# Nanobody substitutions against a bacterial fatty-acid oxidation protein

Target, bacterial fatty-acid oxidation protein subunit alpha (possibly a single domain): MESKINYETCIKKILSEYSNYKTEWSDIKLIFDDDRKHYLIVRVGWYNQKRIHTCLIHIDVCGDTIIIQENNTENLIDIELVKLGVSKDKITFGFLPPEIQQH

Starting binder, a 119-residue nanobody: QVQLVESGGGLVQAGGSLRLSCTASGRISGIYVMAWFRQAPGKEREFLATVILHSGSTYYMDSVKGRFTISRDKGKNTVYLQMDSLKPEDTAVYYCTAYRQSGSGESYWGQGTQVTVSS

A model of the two together, with the target as the first chain:
């Protein structure tokens, strides 16, 4: 009998803390697609005459692997996942070129 | 903007050792992984090793595993490649690379340092 960490729950717990990143000029959108296992945070707004629309974090779950596709923050998402019990060998980094992807 | 500067290349006899260094400067906040590649004349660029800067976790290609060691300093802005038991086929230009956590695919490359291993 195998004890399982629910990746989706861990990811949503981490990402939900980013609601505090809203500013006077921008909102934070939490985009959780449990069916396709895509989890995103997007900042949207306007500052002066400049459009703000950026992906702050994008995480996918694929099989038993978590893929960090984008992290446009100073936080270390892989460390936060490990603190919640995710094995570090189940975390990959989609922003790295294929030739240096770790196995 | 990140600048990478390699050093430590040179001429060495087969069986010898060299230690390469790569120092990152500029906007180094958010650099997550650094790596070493090499390219011999007339060959495709070859990935060698990576290190995750915040954890120190490393990965090596089989061709260099056991002979090459990648490491980082405590400040995480300098990485090293210790190359032992060098062979003539290790002769190449060695490149340091760095990667952000960004999804735009940005990679930063140094100018390269020549390593020549004589028989």
């Amino acid at each position: 009998m195998e004890s399982k960490i629910n990746y989706e729950t861990c990811i949503k717990k981490i990402l939900s803390e980013y609601s505090n990143y809203k500013t006077e000029w921008s909102d934070i959108k939490l985009i959780f697609d449990d069916d396709r296992k895509h989890y995103l945070i997007v900042r949207v707004g306007w500052y002066n005459q400049k459009r703000i629309h950026t992906c702050l974090i994008h995480i996918d779950v694929c099989g038993d692997t978590i893929i960090i596709q984008e992290n446009n923050t100073e936080n270390l998402i892989d460390i936060e996942l490990v603190k919640l019990g995710v094995s570090k060998d189940k975390i990959t980094f989609g922003f790295l070129p294929p030739e240096i992807q770790q196995h | 903007q990140v600048q990478l500067v390699e050093s430590g290349g040179g001429l060495v006899q087969a069986g010898g050792s060299l230690r390469l260094s790569c120092t990152a400067s500029g906007r180094i906040s958010g650099i997550y992984v650094m790596a070493w590649f090499r390219q011999a004349p007339g060959k495709e660029r070859e990935f060698l090793a990576t290190v995750i800067l915040h954890s120190g976790s490393t990965y090596y290609m089989d061709s260099v595993k056991g002979r090459f060691t990648i490491s980082r300093d405590k400040g995480k802005n300098t990485v090293y490649l210790q190359m032992d038991s060098l062979k003539p086929e290790d002769t190449a230009v060695y490149y340091c690379t760095a990667y952000r956590q960004s999804g735009s695919g940005e990679s930063y490359w140094g100018q390269g340092t020549q390593v020549t291993v004589s028989s």

The site includes target strand residues Glu70, Asn71 and Phe93, helix residues Asp78, Ile79 and Lys88, and loop residues Asn72 to Glu74, Leu76 and much of Phe95 to His103. The nanobody meets it with its binding loops, CDR1, CDR2 and CDR3, and part of its framework. Numbering runs sequentially along each chain, without an antibody scheme.

All structures and outcomes here are model predictions, and experiments might show something different.

## I52L

Problem. What does swapping isoleucine for leucine in CDR2 do?

Solution. Computed binding stays about level with the starting design, which is kept. Either residue rests against target Phe93, suggesting that this ring accepts both hydrophobic shapes. Elsewhere, binder Gln101 loses its backbone-to-backbone hydrogen bond with target Asn71.

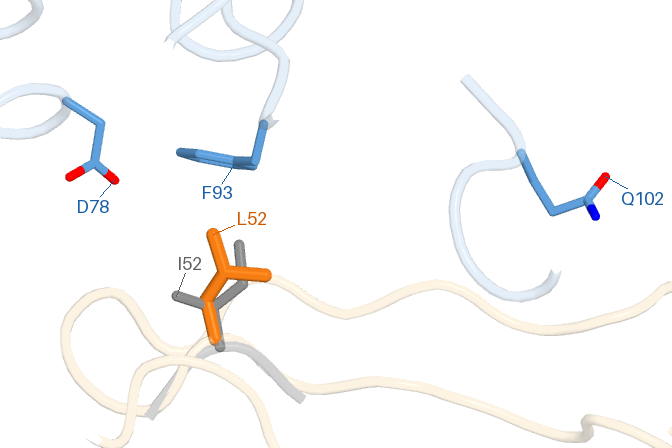
I52L near target Asp78, Phe93 and Gln102, with the old side chain gray, the new one orange and target residues blue. In every panel, a dashed line is a polar contact in that particular model; the text follows the consensus of the predictions, so the two can differ.

## R100G

Problem. What happens when binder Arg100 in CDR3 becomes glycine?

Solution. The calculation has no real preference, so the starting design stays. Arginine and glycine both only graze target Phe95, so the long charged side chain appears to add little. Binder Ser29 loses its hydrogen bond to target Glu74.

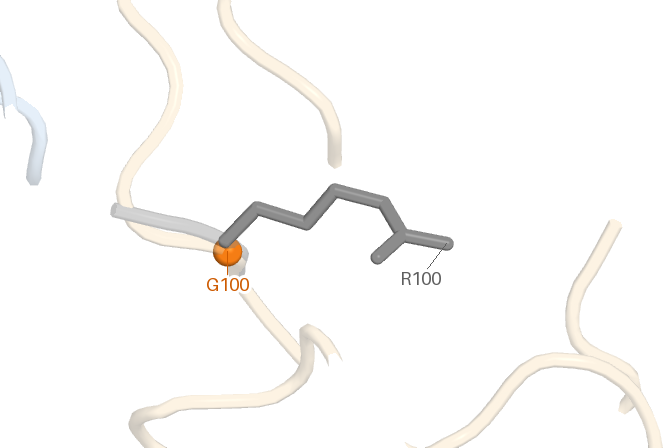
R100G, with no target residue close enough to draw.

## R100K

Problem. How does lysine fare at the same position?

Solution. It scores alongside the starting design and is not adopted. Lysine keeps the positive charge and the faint contact with target Phe95, consistent with a position at the margin of the interface.

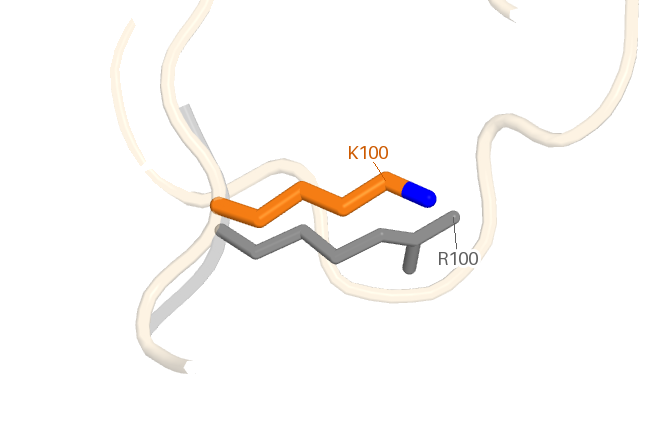
R100K, with no target residue near enough to appear.

## Y59K

Problem. What follows from replacing Tyr59 in CDR2 with lysine?

Solution. Predicted binding hardly moves, and the starting design remains. The tyrosine ring lies against target Gln102, whereas flexible lysine finds no lasting partner. The hydrogen bond from binder Ser29 to target Glu74 also goes. Neither contact seems essential.

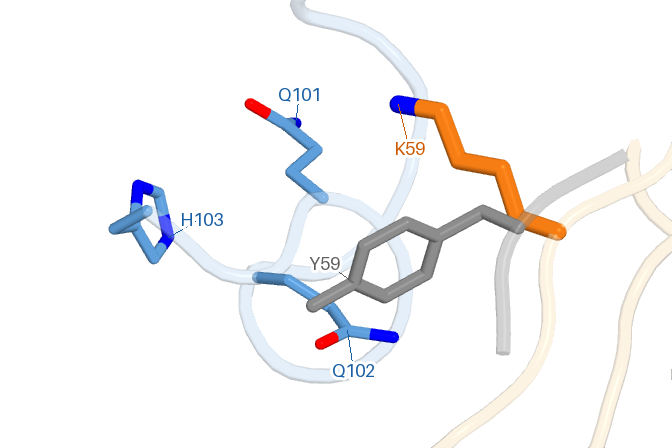
Y59K beside target Gln101, Gln102 and His103.

## S57D and S107G

Problem. What comes of combining aspartate at 57 in CDR2 with glycine at 107 in CDR3?

Solution. The mutant is favored by the calculation and becomes the best design so far. Ser57 only brushes target Lys88, but negatively charged aspartate forms a salt bridge with it. Position 107 has no steady contact either way. Binder Ser102 gains contact with target Glu70 and a hydrogen bond to Asn72, while binder Ser29 loses its bond to Glu74. The salt bridge is a plausible cause, though the paired substitutions cannot be credited separately.

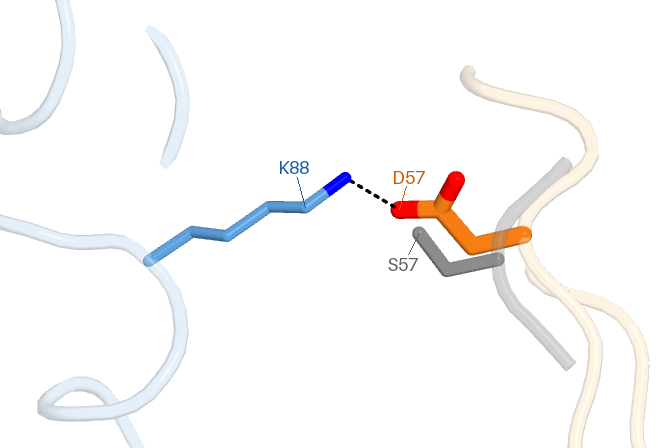
S57D beside target Lys88.

## Y32R

Problem. How does arginine compare with Tyr32 in CDR1?

Solution. Computed binding goes up, and Y32R is carried forward. Tyrosine packs against target Leu76, Phe93 and Phe95 and hydrogen-bonds to Asp78; arginine keeps only the Leu76 contact. However, binder Val33 and Ile52 gain contact with Phe93, and binder Gln101 adds a hydrogen bond to the Asn71 backbone. Binder Phe47 releases target Glu99, and Ser102 loses its recent gains. Neighbors may settle better around arginine, or its charge may suit nearby target Glu74 and Asp78, although no salt bridge appears.

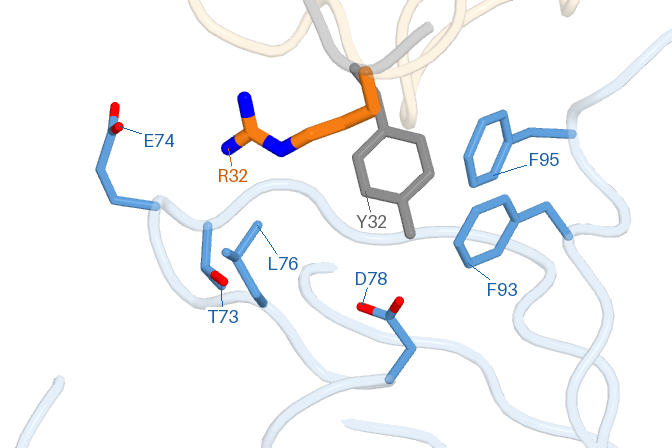
Y32R among target Thr73, Glu74, Leu76, Asp78, Phe93 and Phe95.

## Y59W

Problem. What does tryptophan do in place of binder Tyr59?

Solution. The mutant roughly ties with the best design so far and is set aside. Tyrosine here touches target Gln102 and His103. The larger tryptophan covers target Ile100, Gln101 and Gln102 and hydrogen-bonds to the Ile100 backbone, as binder Thr50 now does too. These additions bring no evident predicted benefit.

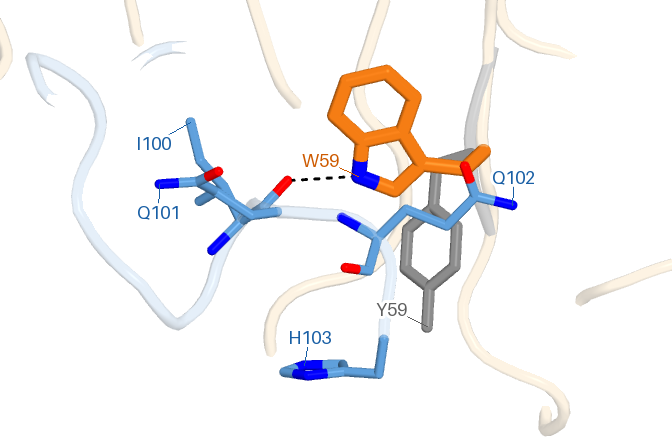
Y59W alongside target Ile100, Gln101, Gln102 and His103.

## S102I

Problem. What is the effect of changing binder Ser102 in CDR3 to isoleucine?

Solution. Computed binding goes down sharply, so serine stays. Serine sits against target Asn72, and isoleucine touches both Asn72 and Glu70. A bulky, branched hydrocarbon probably fits poorly against this polar patch, despite touching more of it.

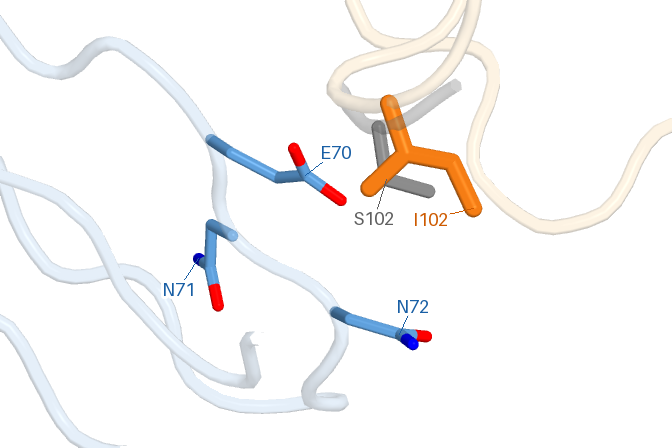
S102I near target Glu70, Asn71 and Asn72.

## S29V

Problem. How does valine do in place of Ser29 in CDR1?

Solution. The calculation barely distinguishes them, and serine is retained. In this background neither has a steady target contact, so trading a hydroxyl for a hydrophobic group seems to matter little.

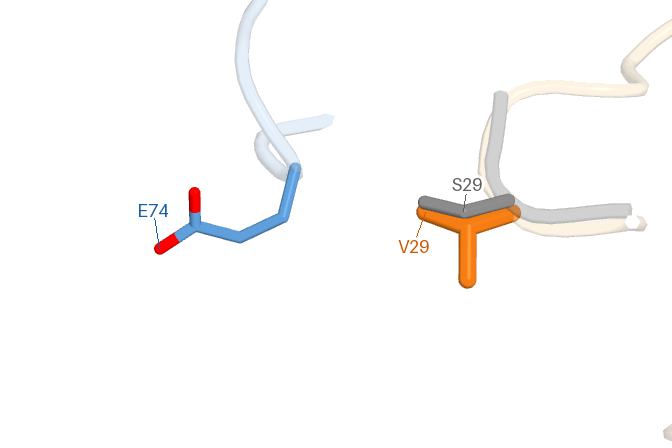
S29V near target Glu74.

## Y59G and G105R

Problem. What results from glycine at 59 in CDR2 together with arginine at 105 in CDR3?

Solution. Predicted binding is essentially unchanged, and neither substitution is kept. Removing the tyrosine ring reduces contact with target Gln102 and His103 to a slight touch on His103. Arg105 loses glycine's marginal contacts with target Phe95 and Pro97. Framework residues may compensate: binder Phe47 and Met61 reach His103, and Phe47 regains target Glu99.

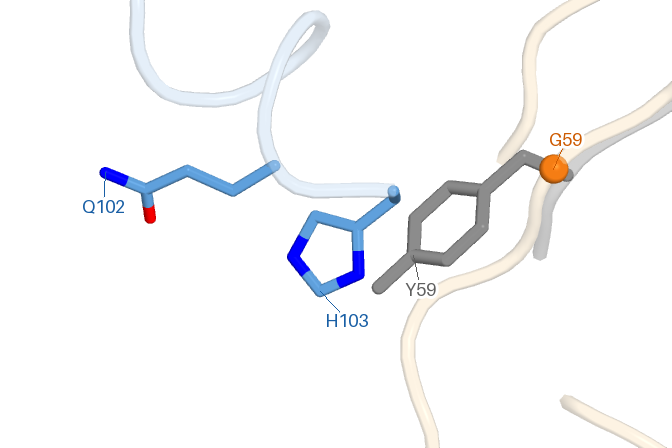
Y59G beside target Gln102 and His103.

## Q101Y

Problem. What happens if binder Gln101 in CDR3 becomes tyrosine?

Solution. This mutant scores far below the best design so far and is dropped. Glutamine hydrogen-bonds to target Asn71, including backbone to backbone, and to the Thr73 backbone, while packing against Asn71 and Phe95. Tyrosine keeps that packing and adds Phe93, but loses the hydrogen bonds. Binder Val33 and Ile52 also leave Phe93, and Ser102 leaves Asn72. Ring packing apparently cannot replace the amide's polar network.

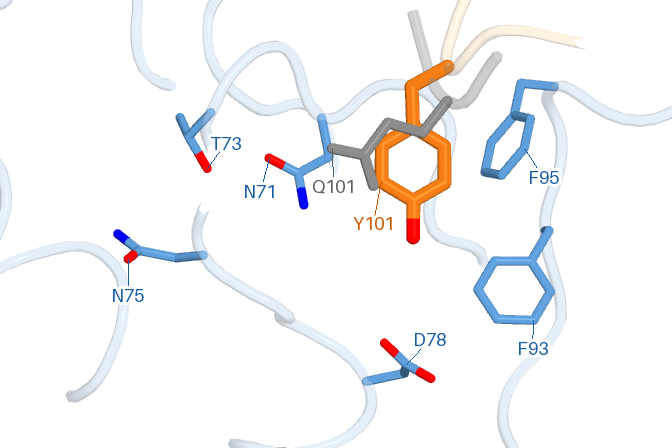
Q101Y among target Asn71, Thr73, Asn75, Asp78, Phe93 and Phe95.

## Q101F

Problem. How does phenylalanine fare in place of binder Gln101?

Solution. It is strongly disfavored by the calculation, and glutamine stays. No reliable bound arrangement emerges, so new contacts cannot be described. Phenylalanine's side chain cannot supply the hydrogen bonds glutamine makes around target Asn71 and Thr73, which may explain the drop.

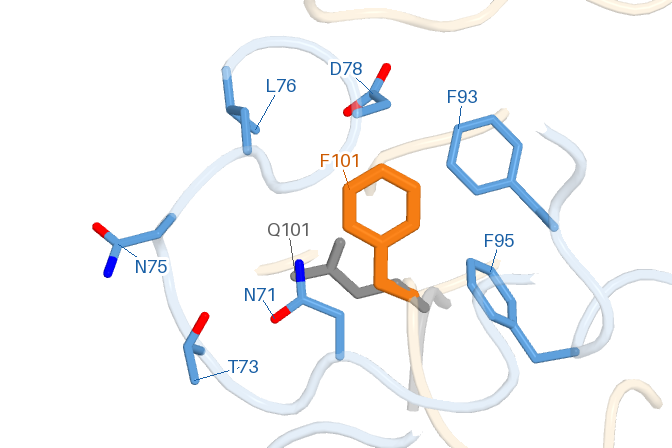
Q101F near target Asn71, Thr73, Asn75, Leu76, Asp78, Phe93 and Phe95.

## G105V

Problem. What does valine do in place of Gly105 in CDR3?

Solution. The mutant is expected to be a stronger binder and becomes the best design so far. Glycine skims target Phe95 and Pro97, while valine has no steady contact, so direct packing does not explain the gain. Elsewhere, binder Val33 reaches Phe95, and Phe47 reaches target Glu99 and Gln101. Valine may restrict the loop to a useful shape.

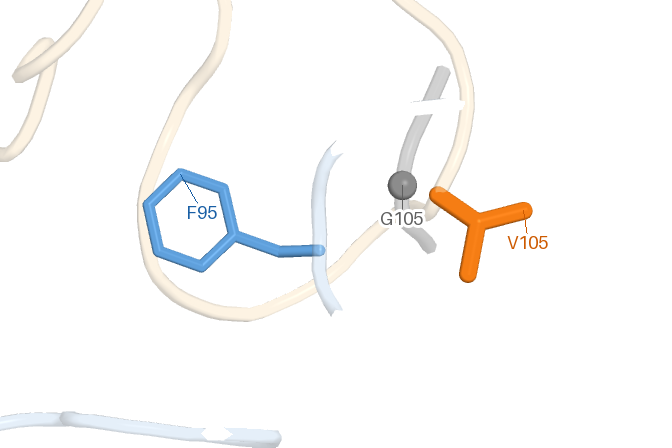
G105V near target Phe95.

## Y99L

Problem. What follows from changing binder Tyr99 in CDR3 to leucine?

Solution. Computed binding falls steeply, and tyrosine is kept. Its ring packs against target Phe95, Leu96, Pro97 and Ile100, whereas the leucine mutant cannot be placed on the target with confidence. Leucine is hydrophobic too, but probably lacks the breadth to cover this patch.

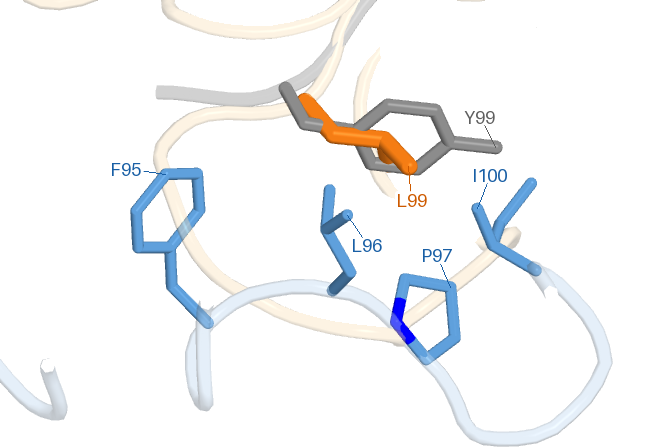
Y99L laid onto the earlier design's pose, with target Phe95, Leu96, Pro97 and Ile100.

## R32F and D57S

Problem. How does phenylalanine at 32 in CDR1 fare with a return to serine at 57 in CDR2?

Solution. The pair scores far below the best design so far and is discarded. Phe32 adds target Phe93 and Phe95 to arginine's Leu76 contact, but binder Val33 loses both rings, and Phe47 loses target Gln101. Ser57 gives up the salt bridge and scarcely reaches target Lys88. Either substitution, or both, could be responsible.

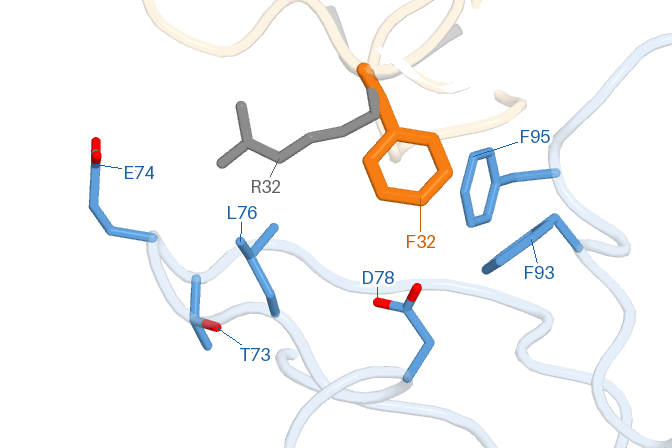
R32F among target Thr73, Glu74, Leu76, Asp78, Phe93 and Phe95.

## S102R

Problem. What does arginine do in place of binder Ser102?

Solution. A much weaker binder is expected, so serine remains. Arginine keeps the contact with target Asn72, adds a hydrogen bond to it and reaches Glu70, but binder Gly103 loses its backbone hydrogen bond to Glu70. With both isoleucine and arginine disfavored, size is the likelier common difficulty.

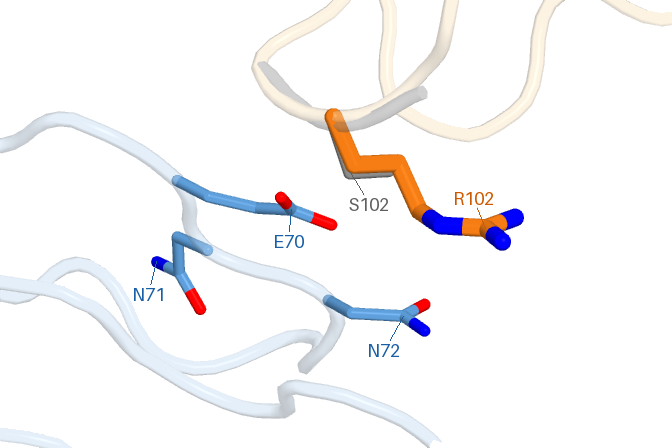
S102R near target Glu70, Asn71 and Asn72.

## Q101W

Problem. How does tryptophan compare with binder Gln101?

Solution. The calculation heavily disfavors it, leaving glutamine in place. The mutant yields no trustworthy docking geometry. Like the other aromatics, tryptophan is probably too bulky and rigid to reproduce glutamine's hydrogen bonds with target Asn71 and Thr73.

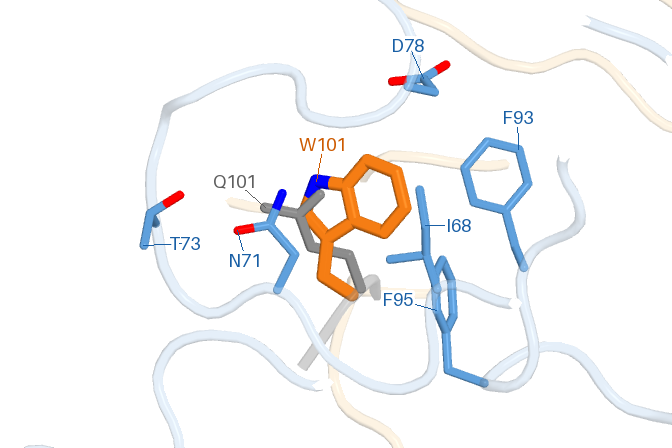
Q101W among target Ile68, Asn71, Thr73, Asp78, Phe93 and Phe95.

## R32E and Y59L

Problem. What comes of glutamate at 32 in CDR1 combined with leucine at 59 in CDR2?

Solution. Computed binding goes down a long way, and neither substitution is adopted. Glu32 keeps only a trace of arginine's contact with target Leu76. Leu59 still touches target Gln101 and Gln102, but loses tyrosine's His103 contact and hydrogen bond to target Gln101. Binder Gln101 also loses hydrogen bonds to the Asn71 and Thr73 backbones. Since position 59 tolerates other changes, repulsion between Glu32 and target Glu74 or Asp78 is a reasonable suspect, though it is not tested alone.

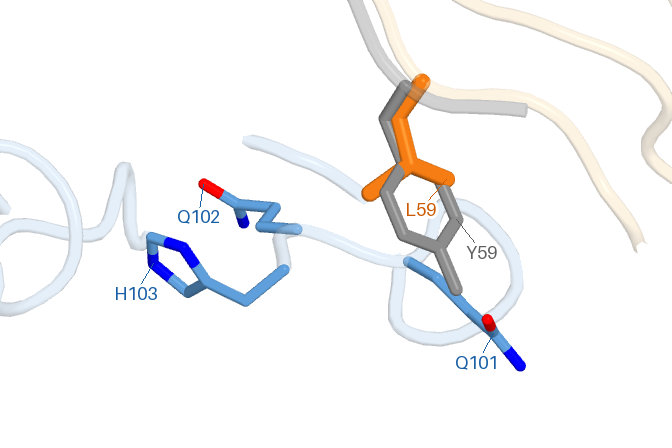
Y59L beside target Gln101, Gln102 and His103.

## The resulting design

The best design overall carries Y32R, S57D, G105V and S107G. It scores far above the start, and its interface is predicted with confidence.

Final sequence: QVQLVESGGGLVQAGGSLRLSCTASGRISGIRVMAWFRQAPGKEREFLATVILHSGDTYYMDSVKGRFTISRDKGKNTVYLQMDSLKPEDTAVYYCTAYRQSGSVEGYWGQGTQVTVSS

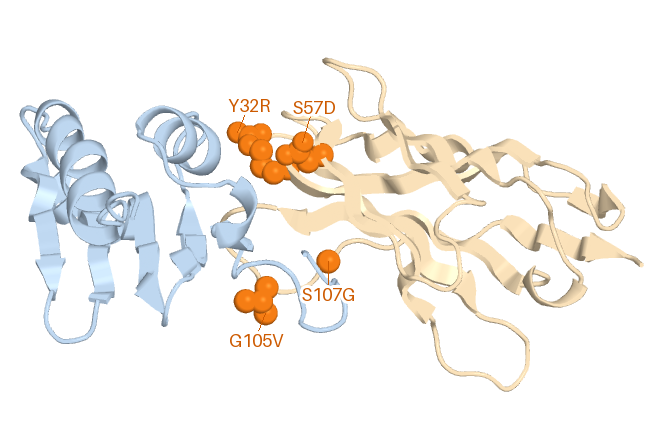
The final complex, with the target pale blue, the binder pale orange and side chains that differ from the start as orange spheres.

## What this target wants from a binder

The predictions favor a precise polar fit along target Glu70 to Thr73. Binder Gln101 supplies the hydrogen-bonding amide, Ser102 stays small, and Gly103 bonds to Glu70 through its backbone. Aromatics at 101 and larger residues at 102 are best avoided.

For the hydrophobic surface from target Phe93 to Ile100, they favor the broad ring of binder Tyr99 over leucine. Binder Val33, Phe37, Phe47, Thr50 and Ile52 complete that packing, while His54 hydrogen-bonds to target Asp78. Of these supporting positions, only 52 is varied, and it accepts leucine.

The calculation prefers arginine to tyrosine at binder position 32, beside target Leu76, and valine to glycine at 105, apparently for an indirect reason. Aspartate at 57 opposite target Lys88 looks useful, and phenylalanine or glutamate at 32 looks risky, but that evidence comes from paired substitutions. Binder positions 29, 59 and 100 appear tolerant. Throughout, the predictions favor preserving the CDR3 hydrogen bonds and ring packing over simply touching more of the target.